Mutating a nanobody against a DUF4242 domain-containing protein

The surface this nanobody covers lies on a DUF4242 domain-containing protein from an Actinomycetes bacterium. It takes in two helical stretches, a short glycine-rich loop and the strand that follows, and it mixes charged side chains with nonpolar ones. Every structure and binding outcome here comes from computation, not experiment.

Target sequence: MPKFLIDRNFSKITEDELGEFAKNSKRMAIERFHDVVWHHSHVVIDPDGVVHTFCIYSAPDEARLRAHAAAFGGHQIDSIAIIAGDVDPDEIAV

Starting nanobody: QVKLQESGGGLVQPGESLTLSCAVSVRVSSLLGAGWYRQAPGKQREMVASIISDGDTFYLDSVKGRFTVSRDNTKNTVKLQMNSLKPEDTAIYYCNARFEDDRRTYGYWGQGTQVTVSS

Predicted structure:
């Protein structure tokens, strides 16, 4: 199943509000979007105080990820990109 | 650049009904999804109801069977029909809309409308 990187933009959001979003996202995947699997997210705050999450998901396609996000809202998606692979420094010979 | 304006809040008795409306400054038919959140004093904002572009709907368990979310393409609004209102439904209700433009998804919030159900 393909893996995707999602850049979610929450504008200026509190830690508690982000937590509520995370609960909704998890519930929606478990209860209604069984083909959308959340693996991990990185919370990033830019210099202007805008909160992003860079989320790693598995899903059949991008359309399912957009439908999952549209179901609970509360944020903007800036991009969705397919994860073509990983590069591990420990596997790189010098 | 997208504006959302809620209306229809007010003070009601337990068991009564209200309809909230969210006027959208862009075409409702371009929405990926829209929904309603609420926040009671001292509590976190929680999702109450949501509708996505294919017409599928999602509800908080405590409002299932009492609340109905819908889109009105003619009036360019998102509506929340709230029936059998309870004091626990007292909160500020916020509209949220999700749009796609040029492969990006944008999300916007309204300013909120107060719903008060007397005890």
């Amino acid at each position: 199943m393909p893996k995707f990187l999602i850049d979610r933009n929450f504008s200026k959001i509190t830690e508690d509000e982000l937590g509520e979003f995370a609960k909704n996202s998890k519930r929606m995947a478990i209860e209604r979007f069984h083909d959308v699997v959340w693996h991990h997210s990185h919370v990033v705050i830019d210099p202007d105080g805008v909160v992003h999450t860079f989320c790693i998901y598995s899903a059949p396609d991008e359309a399912r990820l957009r439908a999952h996000a549209a179901a609970f809202g509360g944020h903007q998606i800036d991009s969705i990109a397919i994860i073509a692979g990983d590069v591990d420094p420990d596997e790189i010979a010098v | 650049q997208v504006k959302l304006q809620e209306s229809g809040g007010g003070l009601v008795q337990p068991g009564e009904s209200l309809t909230l409306s969210c006027a959208v400054s862009v075409r409702v038919s371009s929405l990926l999804g829209a929904g309603w959140y609420r926040q009671a004093p001292g509590k976190q904002r929680e999702m109450v109801a949501s509708i996505i572009s294919d017409g599928d709907t999602f509800y908080l368990d405590s409002v299932k069977g009492r609340f109905t979310v819908s889109r009105d393409n003619t009036k360019n609004t998102v509506k929340l029909q709230m029936n059998s209102l309870k004091p626990e439904d007292t909160a500020i209700y916020y509209c949220n809309a999700r749009f796609e433009d040029d492969r990006r998804t944008y999300g916007y919030w309204g300013q909120g409308t107060q719903v008060t159900v007397s005890s």

Residues are numbered sequentially along each chain, not by an antibody scheme. All mutations are in the nanobody, and each variant is built on the running best and compared with it. At first that is the starting design, which cannot be placed on the target with confidence.

1. L32Y in CDR1 and T105N in CDR3 together come out behind in the prediction. The pair adds an aromatic ring and an amide, but neither design has a reliable pose, so no contact can account for the drop.

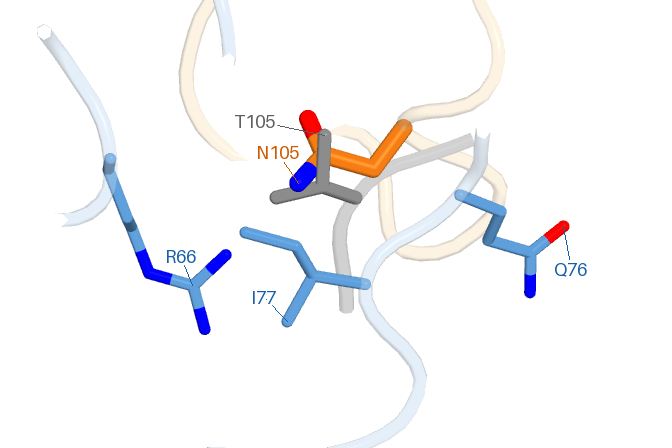
T105N near target R66, Q76 and I77, with the old side chain in gray, the new one in orange and target residues in blue. These views use one predicted model apiece and draw its polar contacts as dashes; a bond that most other predictions lack is treated as absent in the text.

2. With S50D in CDR2 and R104N in CDR3, computed binding goes down. Both mutations make the nanobody more negative, but its placement stays uncertain and their effects cannot be separated.

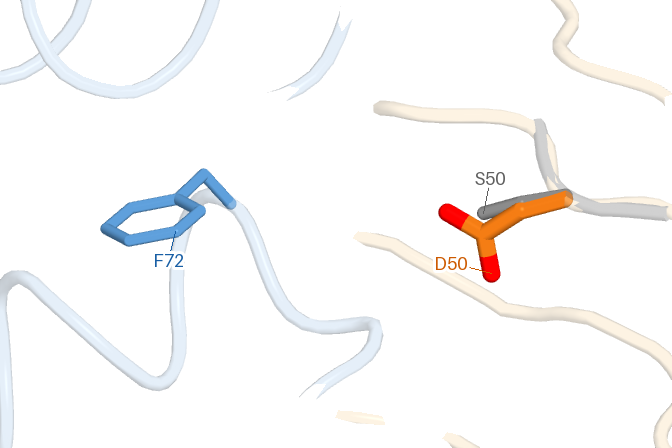
S50D near target F72, with the old binder laid onto the new pose.

3. N96L, at the base of CDR3, is expected to hurt. Leucine replaces a polar amide with a hydrocarbon of similar size, and there is still no dependable interface to interpret.

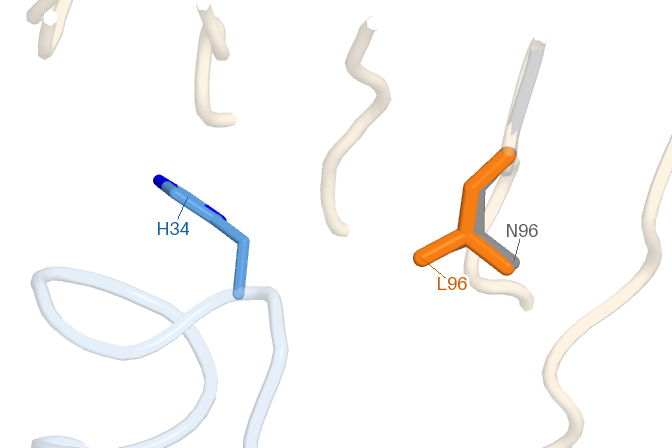
N96L near target H34, with the old binder laid onto the new pose.

4. G107P in CDR3 scores below the running best. Proline stiffens a backbone that glycine leaves flexible, though with the pose unresolved the cause is unknown.

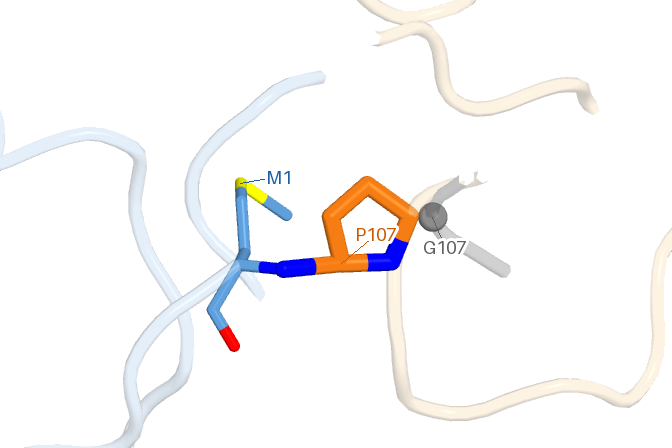
G107P near target M1, with the old binder laid onto the new pose.

5. G107H is predicted to diminish binding. Histidine offers a ring and hydrogen-bonding groups, yet the nanobody remains unsettled. The starting design is still the running best.

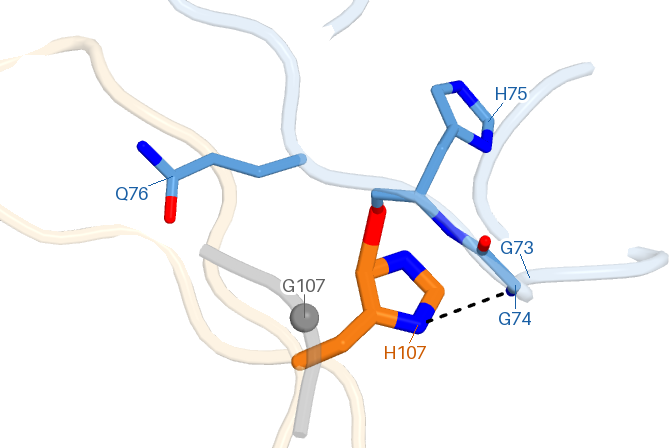
G107H beside target G73, G74, H75 and Q76.

6. T105L in CDR3 comes out far ahead in the prediction. A confident pose appears, in which L105 rests against target A69, A70 and I77 and forms a backbone-to-backbone hydrogen bond with I77. Leucine suits these nonpolar neighbors and may help seat the loop against the target strand, although the hydrogen bond itself needs no particular side chain. This variant becomes the running best.

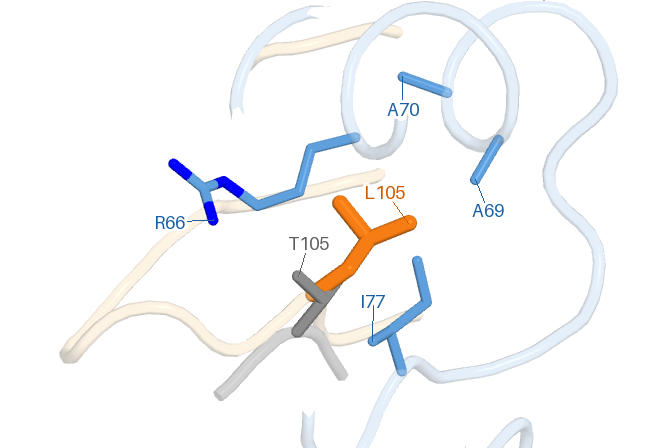
T105L among target R66, A69, A70 and I77.

7. E100L in CDR3 sends computed binding sharply down. The nanobody's E100 lies against target R66 and forms a salt bridge with it. Leucine keeps the contact but cannot pair with the charge, which suggests that bulk alone is not enough here.

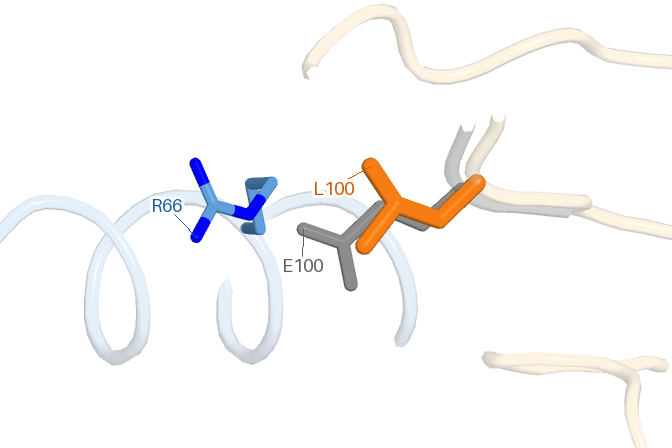
E100L beside target R66.

8. G33A in CDR1 is expected to hurt a great deal. The nanobody's G33 only grazes target A70, yet one added methyl group leaves the pose uncertain. There may be no room for a side chain, or the loop may need a backbone shape that favors glycine.

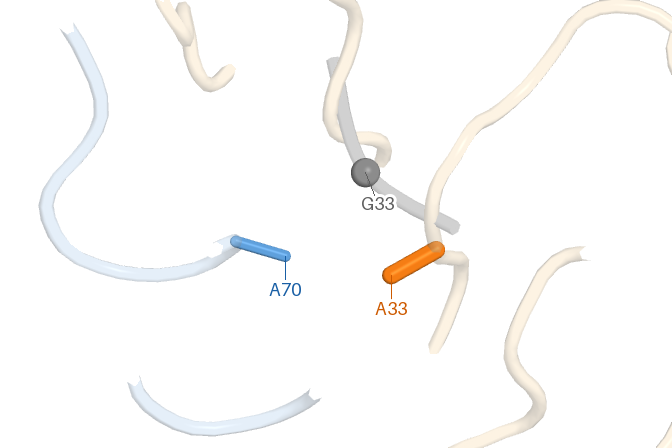
G33A beside target A70.

9. Y106D in CDR3 scores far below the running best. The tyrosine makes only light contact with target H75 and Q76, and with aspartate the model no longer settles on a pose. Such faint contacts do not explain so large a loss, but the ring may help support the nanobody's own loop.

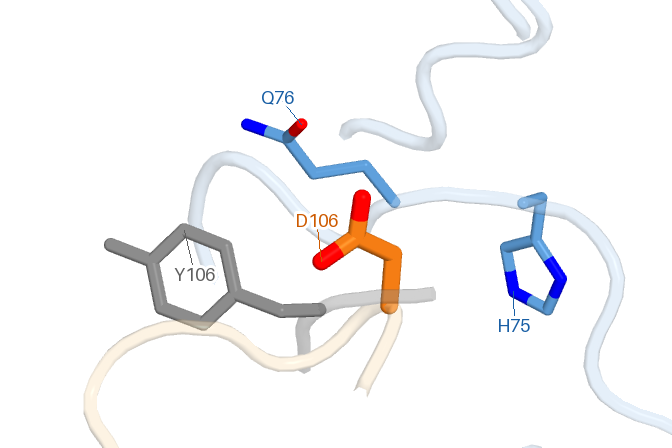
Y106D beside target H75 and Q76.

10. For G33Y, the prediction is a large drop in binding. The glancing contact with target A70 again gives way to an unreliable pose. Small and large replacements both fare badly, consistent with a need for glycine itself.

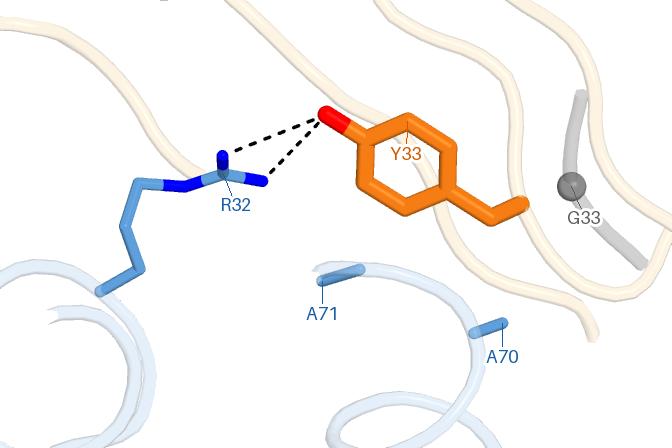
G33Y near target R32, A70 and A71.

11. E100G comes out far behind in the prediction. Glycine gives up both the salt bridge and the packing with target R66, and the nanobody's L32 leaves target A70. New hydrogen bonds run from nanobody R98 to the target's F72 backbone, from the D102 backbone to target R66, and between the backbones of R103 and target I80. They apparently fail to make up for the losses.

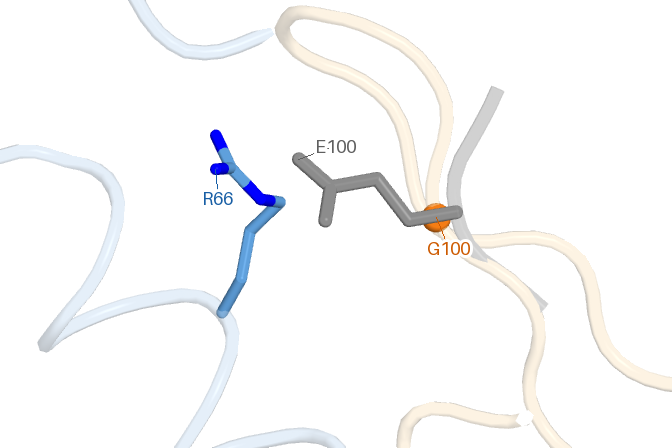
E100G beside target R66.

12. E100P is predicted to diminish binding greatly. Proline removes the charge that pairs with target R66 and constrains the backbone, and no trustworthy pose remains. All three replacements lack the acidic group, pointing to its importance in this design.

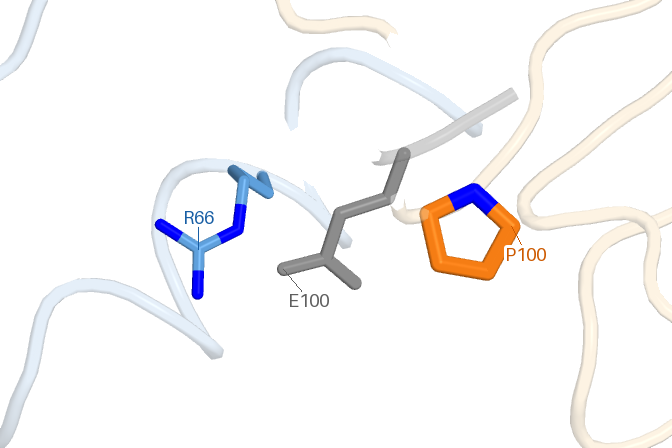
E100P near target R66, with the variant laid onto the earlier design's pose.

13. With R98Q in CDR3, computed binding goes up. Glutamine keeps arginine's packing on target A70 and G73, while its hydrogen bond goes to the backbone of target H75 instead of A70. In the framework, Y37 gains contact with target G73, and M47 with target M28. A shorter, neutral side chain may fit this loop better and let the framework draw closer. R98Q joins T105L in the running best.

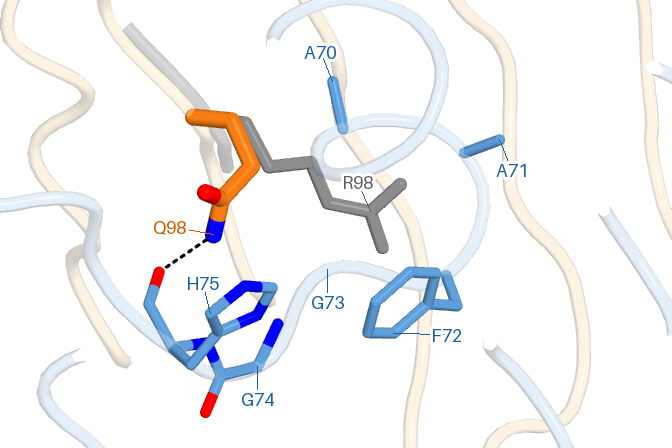
R98Q along target A70, A71, F72, G73, G74 and H75.

14. L32E in CDR1 and L105T in CDR3 leave computed binding about level. E32 only brushes target R66 and A70, where leucine sat firmly. T105 loses target A69 but keeps the packing and backbone bond with I77, and it hydrogen-bonds to target R66, as does the backbone of nanobody R103. Elsewhere, nanobody M47 leaves target M28, Q98 leaves target A70, and D56 loses its salt bridge with target R32. Gains and losses may cancel, and in this background the pose holds without leucine at 105. Neither mutation is kept.

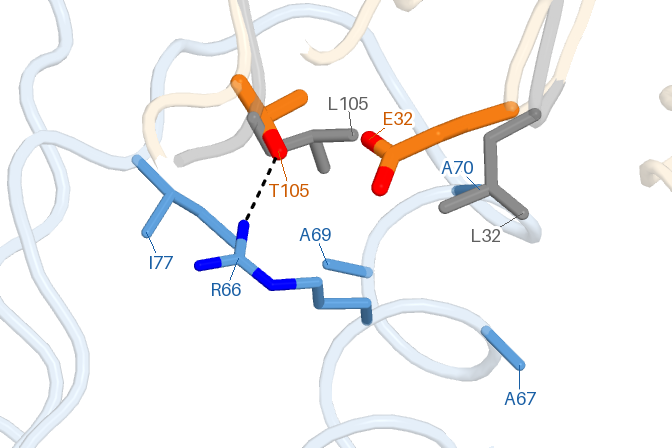
L105T and L32E with target R66, A67, A69, A70 and I77.

15. N96I and L105D, both in CDR3, are together predicted to boost binding. I96 trades a hydrogen bond to the target's G74 backbone for packing on G73, and nanobody Q98 picks up a bond to G74. D105 gives up target A69, retains both interactions with I77, and adds packing and a salt bridge with target R66. The nanobody's R103 gains a backbone hydrogen bond to R66, though this brings two positive charges close. Nanobody L32 loses target R66 and A70, and Y37 loses its bond to the target's G73 backbone. The new charge pair is a plausible benefit, but neither mutation is tested alone. Both enter the running best.

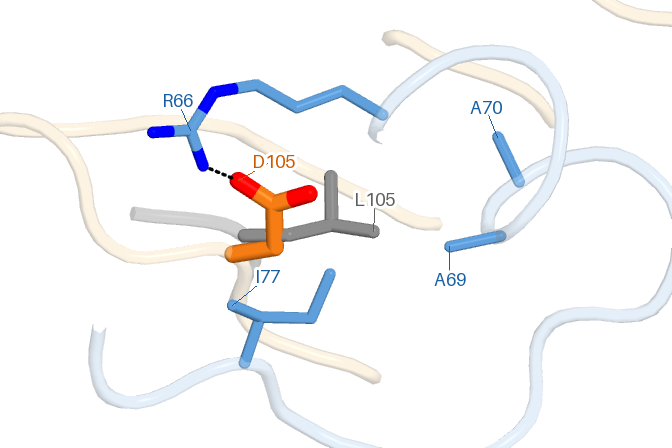
L105D among target R66, A69, A70 and I77.

16. I96V with G107K, both in CDR3, scores far below the running best. Valine, one carbon shorter, loses steady contact with target G73. Lysine presses on target G74 and H75, where glycine only skims H75 and Q76. Lost packing, crowding of the target loop, or both could be responsible.

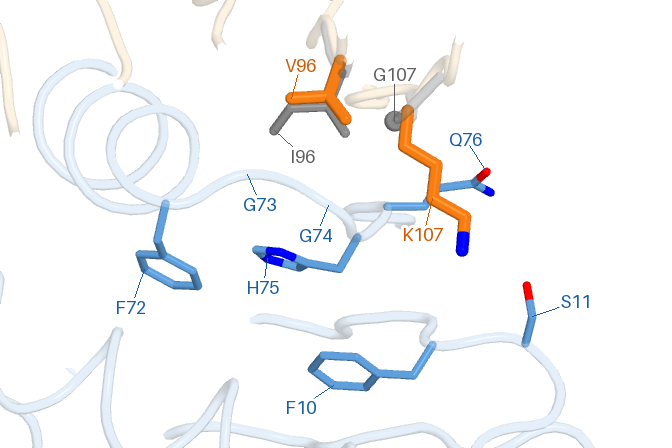
G107K and I96V near target F72, G73, G74, H75 and Q76.

17. S50G in CDR2 and R104H in CDR3 are expected to hurt severely. In the running best, S50 hydrogen-bonds to the backbone of target A71 and R104 lies against target D78. The variant drops the hydroxyl and the long basic side chain, and cannot be placed confidently. Either loss could matter.

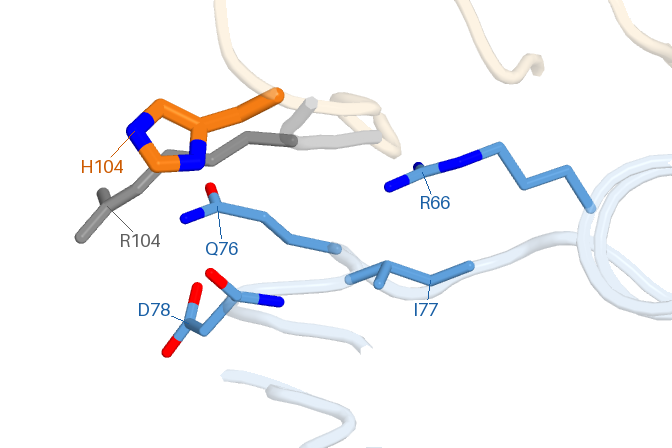
R104H near target R66, Q76, I77 and D78.

The best design overall is variant 15, carrying N96I, R98Q and T105D relative to the start. It comes out far ahead of the starting nanobody in the prediction and has a confidently modelled interface.

Final nanobody: QVKLQESGGGLVQPGESLTLSCAVSVRVSSLLGAGWYRQAPGKQREMVASIISDGDTFYLDSVKGRFTVSRDNTKNTVKLQMNSLKPEDTAIYYCIAQFEDDRRDYGYWGQGTQVTVSS

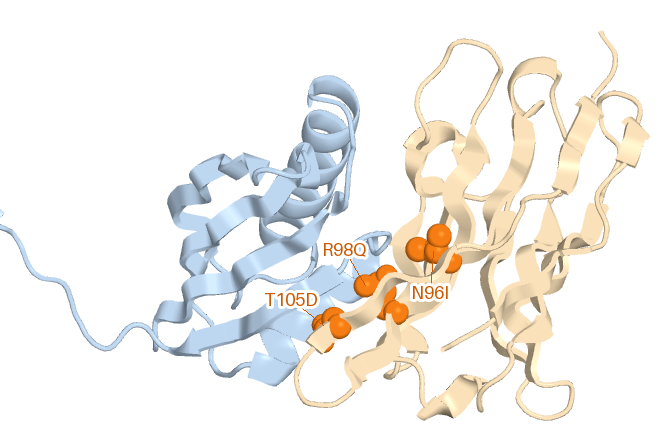
The whole final complex, with the target in pale blue, the binder in pale orange and side chains that differ from the start as orange spheres.

The predictions favor acidic side chains around target R66. Nanobody D105 supplies the salt bridge in the final model, with E100 packed alongside. Position 105 also holds target I77 through its backbone, a bond shared by leucine, threonine and aspartate. The target's G73–H75 loop appears to suit neutral partners, with Q98 bonding to its backbone and I96 packing against it.

Around this core, nanobody S50 bonds to the backbone of target A71, while the nonpolar M47, I52 and F58 cover target M28, F33 and A70–F72. Nanobody R104 and Y106 lie against target D78 and Q76, respectively. At the edges, nanobody R45, D61 and R103 pair with target E17, R27 and E62, though no variant tests these pairs.

The computed results argue most clearly against adding a side chain at nanobody G33, removing the acid at E100, or replacing Y106 with aspartate. More tentatively, they favor keeping G107, S50 and R104, whose replacements are tested only in pairs or without a reliable pose.